# Changes to a minibinder against a Bursaphelenchus LIM domain

A tryptophan in one of the target's loops, flanked by a leucine and an asparagine of the starting binder, marked one part of an extended site. The target was a LIM zinc-binding domain-containing protein from Bursaphelenchus, possibly a single domain of it, and the binder had 85 residues. All structures and shifts in binding came from a computational model of the interface, and none was measured.

Target sequence: MECAICQQRIVEQFALKAIGRYFHDECLRCSCCNGVLAEISRIFYHRDMLILCLTDYMRLYGKWGHCERCEKLIAPVEWVIKVNEYRFHVDCFDCYDCKTRFCVGDTCYVKDNRILCQSDYVKSCLV

Starting binder sequence: PPPPPRRVLLYNYALPDPEDIVLVLRVPRPPARRDPRGRLIYIVYRDPEVERRGDLYVYIEYVEIYRGDRVYRYQLPPIYVPVRN

Structure prediction before any mutation:
């Protein structure tokens, strides 16, 4: 059993195995930042002969989008709120009527293609 | 009828391409042993098969034990890896 990076025999009790190869713990590193991947996660990313951590993988190959509210960019690694096909920055997602921002776990309503908090939704239903 | 309420949840904007994801396994160094007849006995860990089941990637690993001319193949318990949400 030889390390695919340094080509030396692995004499340690355990080895890392990935992509049909064996590695020392310290030899499996991101091609961009040189970070030791085993210290970060149980997974890494392999594309175009590169061995990558999540951050560098997303920087090179991640798709960018736009926030439906502010129309500014959403980076591939950002967290977003989804409504149907639309995506919003966390800080751009508020009630249409009262402009209060939502917290994670809050309830919202979609009425007439508008996002409403519970109280404003109830008000909109009163005749 | 009134529309159902929606819960505000966070999602990653982009997900990795599944073909680019690699699971790293920590495996014991294979022992070099001989049977009573002097034949080598060694263990080979094969690359896992991967499939997506909902919000999980399921990795199925096989172990092969070589003893003389015979190969015994065993399936290890699957490993479940979340799709980052």
């Amino acid at each position: 059993m030889e390390c695919a990076i340094c080509q030396q025999r692995i004499v340690e009790q355990f080895a890392l195995k990935a992509i049909g190869r064996y590695f020392h713990d310290e030899c499996l590193r991101c091609s961009c930042c040189n970070g030791v991947l085993a210290e970060i996660s149980r997974i890494f990313y392999h594309r175009d002969m590169l061995i990558l951590c999540l951050t560098d993988y997303m920087r090179l190959y991640g798709k960018w989008g736009h926030c439906e509210r502010c129309e500014k960019l959403i980076a591939p690694v950002e967290w977003v709120i989804k409504v149907n096909e639309y995506r919003f920055h966390v800080d751009c997602f508020d009630c249409y009527d009262c402009k209060t921002r939502f917290c994670v776990g809050d309830t919202c309503y979609v009425k007439d293609n508008r996002i409403l908090c519970q109280s404003d939704y109830v008000k909109s239903c009163l005749v | 009828p009134p529309p159902p309420p929606r819960r505000v949840l966070l999602y990653n904007y982009a997900l990795p391409d599944p073909e680019d994801i690699v699971l790293v396994l920590r495996v014991p160094r294979p022992p070099a042993r001989r049977d009573p007849r002097g034949r080598l006995i060694y263990i080979v860990y094969r690359d896992p098969e991967v499939e997506r089941r909902g919000d999980l990637y399921v990795y199925i690993e096989y172990v092969e034990i070589y003893r003389g001319d015979r190969v015994y193949r065993y399936q290890l318990p699957p490993i479940y890896v979340p799709v980052r949400n």

Each mutant was made from, and compared with, the best binder at that point, called the reference. All changes were in the binder.

## Along the binder's first two strands

V24L with E61Q seemed to leave predicted affinity where it was. In the second strand, Leu24 kept valine's backbone hydrogen bonding to target Arg42 and its packing against target Leu16, Leu28 and Phe44, while trading side-chain contact with Arg42 for target Ala38. This greasy patch apparently accepted either residue. Position 61 made no steady contact before or after.

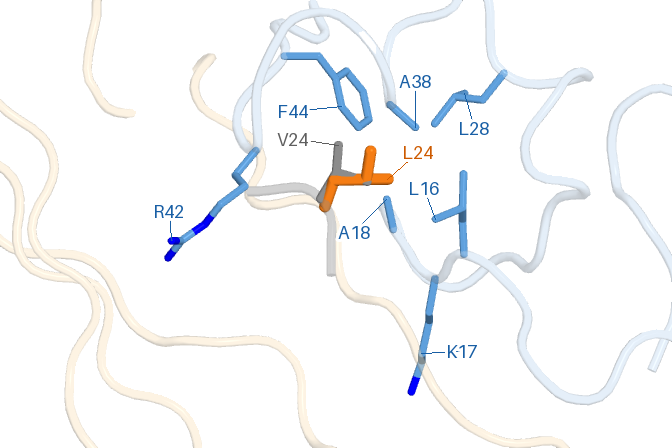
V24L beside target Leu16, Leu28, Ala38, Arg42 and Phe44, with the old side chain gray, the new one orange and target residues blue. Here and below, any dashes link polar atoms that lie close in one sampled model; the discussion ignores those that don't recur across predictions.

The N12P, L25M mutant was computed to bind better than the reference and replaced it. Pro12 lay against target Trp79, as asparagine had, and its ring may have stiffened the binder's loop. Met25 kept the backbone pairing with target Lys17 and added side-chain contact with it. Neither change could be credited alone.

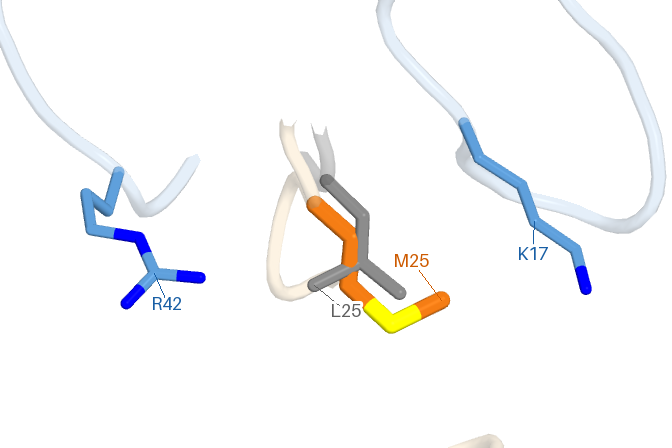
L25M with target Lys17 and Arg42.

The V8K mutant kept its predicted affinity and was not retained. In the first strand, Val8 nestled against target Ile81, Phe93 and Phe102. Lysine preserved those contacts and hydrogen-bonded to the Phe102 backbone, but lost the backbone bond to target Gly105. Its hydrocarbon stem probably stood in for valine.

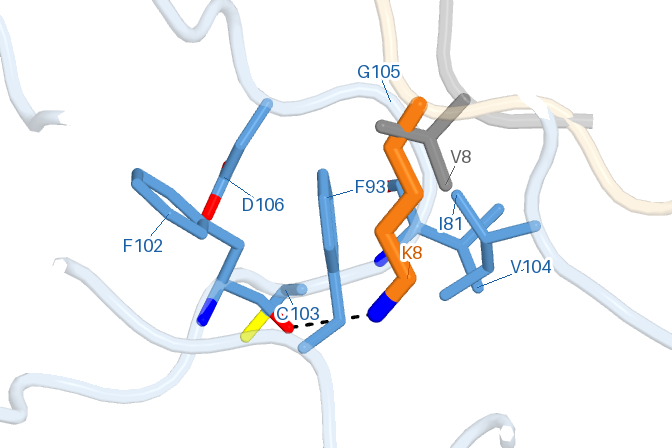
V8K among target Ile81, Phe93, Phe102 and Gly105.

In the model, V22M left the binder no better or worse at binding. Valine touched target Ile19 and Phe44, and methionine reached further, to target Ala18, Phe23, Leu28, His46 and Ile51. Binder residues 21, 24 and 25 each lost some packing, which may have offset the gain.

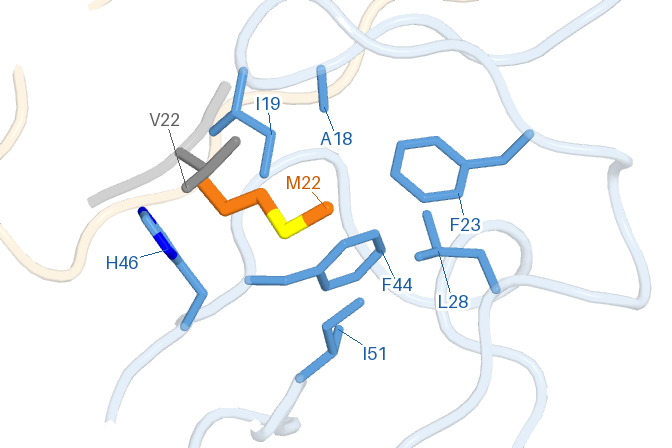
V22M with target Ile19, Phe23, Leu28, Phe44, His46 and Ile51.

R7Y with L9I appeared to lower predicted affinity. Arg7 had rested against target Gly105, whereas tyrosine lay against target Thr107, and position 9 only grazed the target as either residue. Binder Val8 exchanged target Cys108 for Cys103, suggesting a shift in the first strand that could not be assigned to either change.

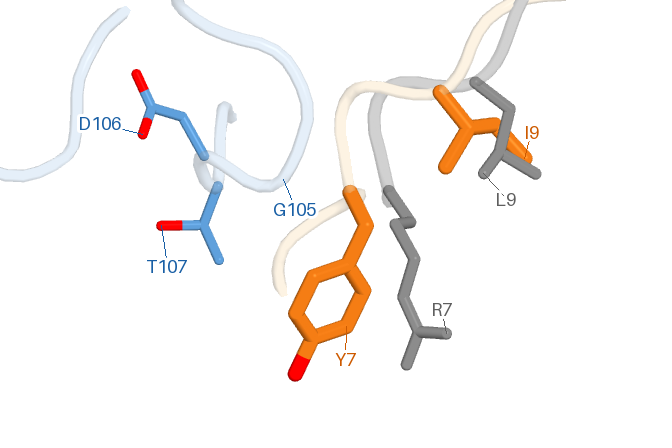
R7Y and L9I, with target Gly105, Asp106 and Thr107.

## Facing target Arg42 and Ile43

The L23A mutant showed modelled binding inferior to that of the reference. Leucine had lain across target Arg42 and Ile43, which alanine scarcely reached. A hydrogen bond from the binder's Val24 backbone to Arg42 also disappeared, as did the packing of binder Met25 against target Lys17. Removing bulk here seemed to loosen neighbouring parts of the strand.

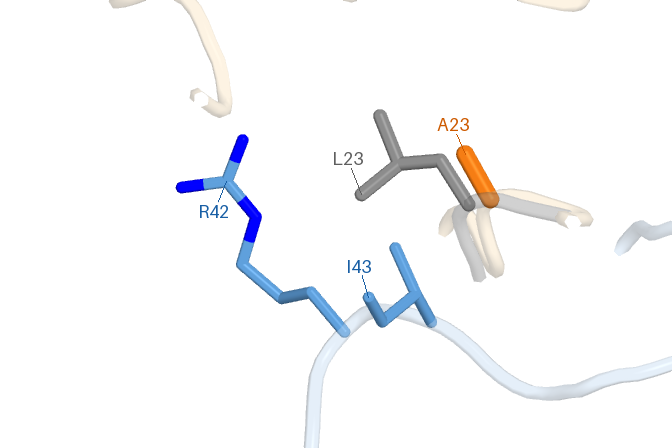
L23A opposite target Arg42 and Ile43.

The L23N, D47N mutant lost predicted affinity. The model could not place it reliably on the target, so its contacts were unknown. The changes put a polar amide in place of leucine and removed the charge with which binder Asp47 had paired with target Lys17; either could have contributed.

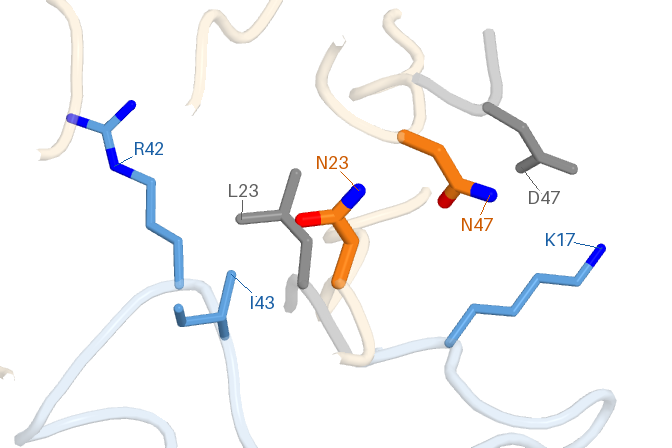
L23N and D47N, with target Lys17, Arg42 and Ile43.

In the model, D17N with L23Y made the binder worse at engaging the target. Asn17, in a loop, kept its backbone hydrogen bond to target Tyr57. Tyr23 touched and hydrogen-bonded to target Arg42, but both it and binder Val81 were out of contact with target Ile43. The aromatic ring may have fitted poorly, although the loss of charge at position 17 was not tested separately.

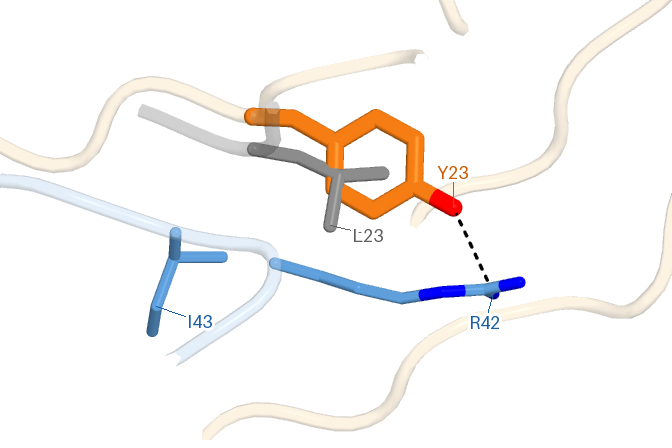
L23Y opposite target Arg42 and Ile43.

## From the connecting loop through the second strand

A14G seemed to raise predicted affinity, and this mutant became the reference. Glycine kept the backbone hydrogen bonding to target Pro76 but gave up alanine's packing against target Met58 and Pro76. The contacts did not explain the gain; glycine may have let the loop between the binder's first two strands adopt a less strained shape.

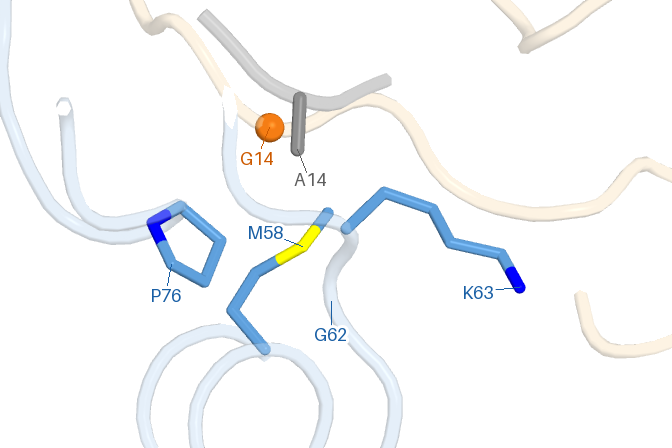
A14G near target Met58 and Pro76.

The M25Q, P30D mutant was computed to be superior to the reference and was carried forward. Gln25 retained the backbone pairing with target Lys17 without methionine's side-chain contact. Pro30, in the loop after the strand, had only brushed target Gln13, and aspartate found no lasting partner. No new contact accounted for the improvement, and the two effects could not be separated.

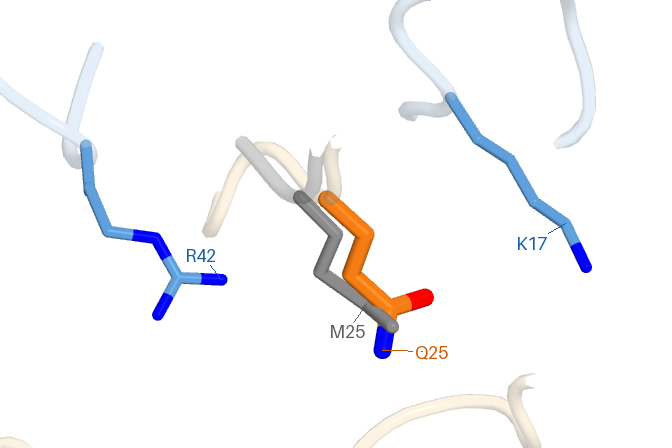
M25Q with target Lys17 and Arg42.

The V22S mutant held its predicted affinity and was set aside. Serine lost valine's contact with target Ile19, stayed against target Phe44 and gained a hydrogen bond to target His46. Valine, methionine and serine all preserved the backbone pairing with Phe44, which plausibly mattered more than the side chain.

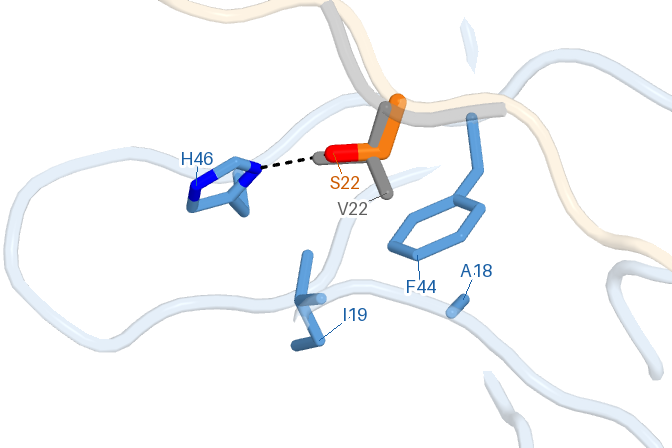
V22S with target Ile19, Phe44 and His46.

L23A, now made in the updated reference, left the binder far worse at binding in the model. Alanine again fell short of target Arg42 and Ile43, and the Val24 backbone again lost a hydrogen bond to Arg42. Binder Arg29 also lost its bond to the backbone of target Ile10. New contacts from binder Pro77 to Arg42 and from binder Ile79 to Ile43 evidently did not compensate.

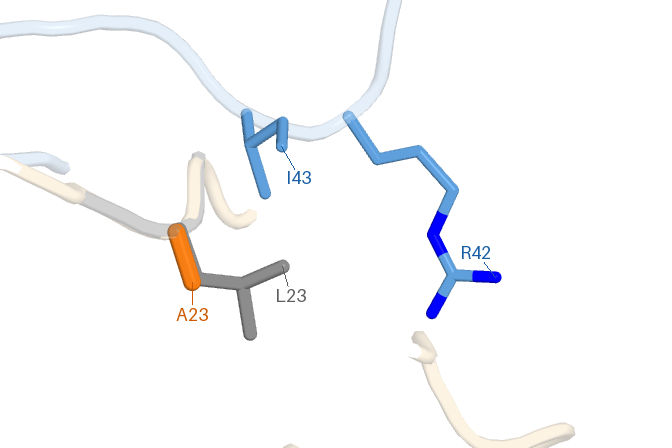
L23A in the updated reference, opposite target Arg42 and Ile43.

Q25A appeared to reduce predicted affinity. The backbone pairing with target Lys17 survived, and the only loss was the more distant bond between binder Arg29 and the backbone of target Ile10. Local contacts thus offered no explanation, though alanine generally supports a strand less well than leucine, methionine or glutamine.

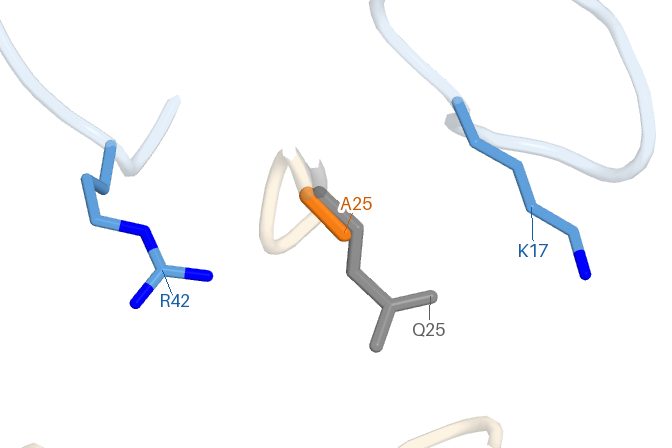
Q25A with target Lys17 and Arg42.

The modelled binding of the L23I mutant was indistinguishable from that of the reference, which was kept. Like alanine, isoleucine hardly touched target Arg42 and Ile43, and nearby binder residues lost packing against them too. Direct contact therefore could not fully explain this position. Unlike alanine, isoleucine preserved the Val24 hydrogen bonds, suggesting that a bulky aliphatic side chain helped hold the strand in shape.

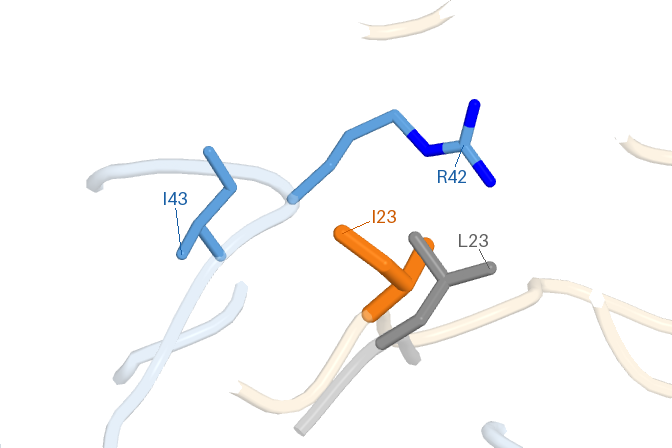
L23I opposite target Arg42 and Ile43.

## Beside target Phe14 and Asp25

The R26W, E61D mutant lost a great deal of predicted affinity. Arg26 had lain along target Phe14 and Leu16 while forming a salt bridge with target Asp25. Tryptophan kept the packing and touched Asp25 and target Ala38, but could not pair charges. Asp61 preserved glutamate's salt bridge with target Arg42, while binder Asp47 lost its bridge to target Lys17 and binder Arg29 lost contact with target Met1 and Ile10.

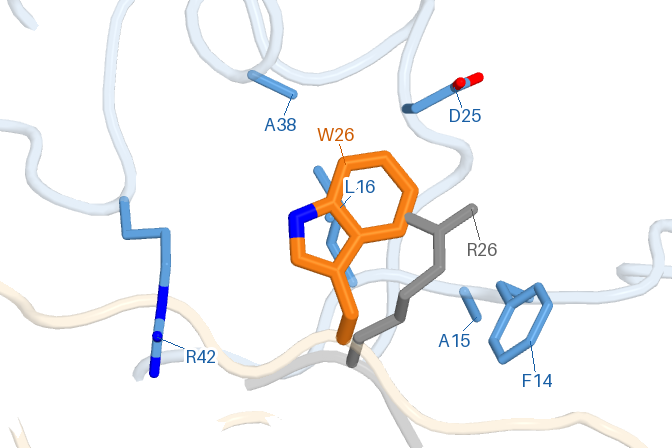
R26W among target Phe14, Leu16, Asp25 and Ala38.

In the model, R26Y alone left the binder far worse at binding. Tyrosine also lay against target Phe14 and Leu16, and reached target Arg42, but the salt bridge with target Asp25 was gone and binder Arg29 was again rearranged. This single change implicated position 26 directly. Arginine probably suited it by offering both a stem for the nonpolar surface and a charge for the aspartate.

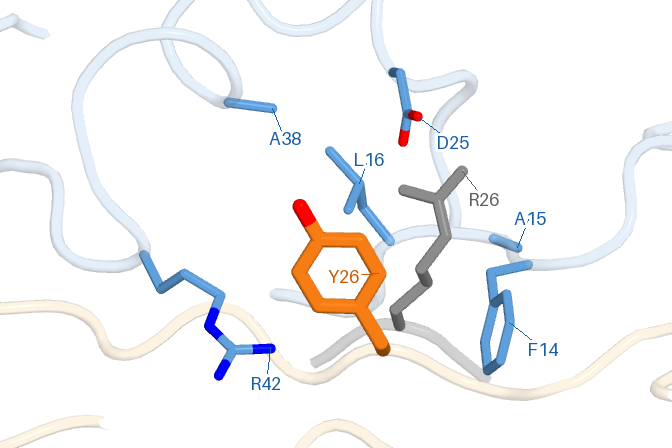
R26Y among target Phe14, Leu16, Asp25 and Arg42.

## The whole interface

The best design carried N12P, A14G, L25Q (by way of methionine) and P30D. It was predicted to bind far better than the starting binder, with a confidently modelled interface.

Best binder sequence: PPPPPRRVLLYPYGLPDPEDIVLVQRVPRDPARRDPRGRLIYIVYRDPEVERRGDLYVYIEYVEIYRGDRVYRYQLPPIYVPVRN

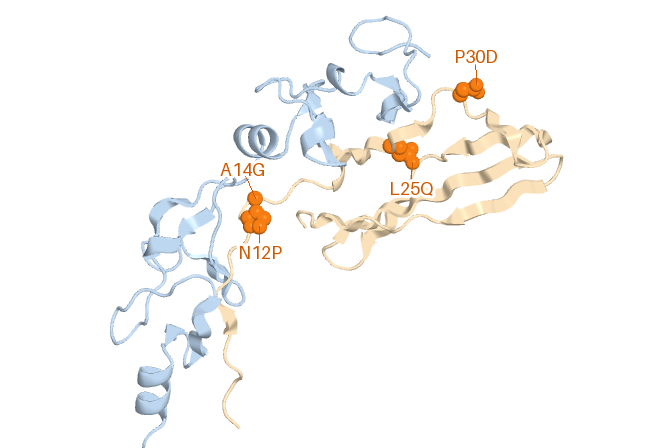
The whole final complex, with the target pale blue, the binder pale orange and side chains that differ from the start shown as orange spheres.

The predictions favored an extended binder that paired its backbone with the target, from target Cys108 and Val80 across to Phe44, Lys17 and Ala15. Binder Val8 and Val24 supplied aliphatic packing, although lysine and leucine, respectively, were tolerated. Binder Tyr13 against target Trp64 and Ile74, and binder Asp20 paired with target Arg47, also featured in the interface but were never varied.

The clearest side-chain preferences were arginine at binder position 26, facing target Asp25, and leucine or isoleucine at 23, beside target Arg42 and Ile43. Glycine was favored over alanine at 14, and glutamine over alanine at 25, while Pro12 and Asp30 were supported only as parts of double changes. Position 22 accepted small polar and larger nonpolar residues alike.

The predictions argued against aromatic rings at 26 and alanine at 23 or 25. They also disfavored asparagine or tyrosine at 23 and tyrosine at 7, with less certainty because each came with a second change.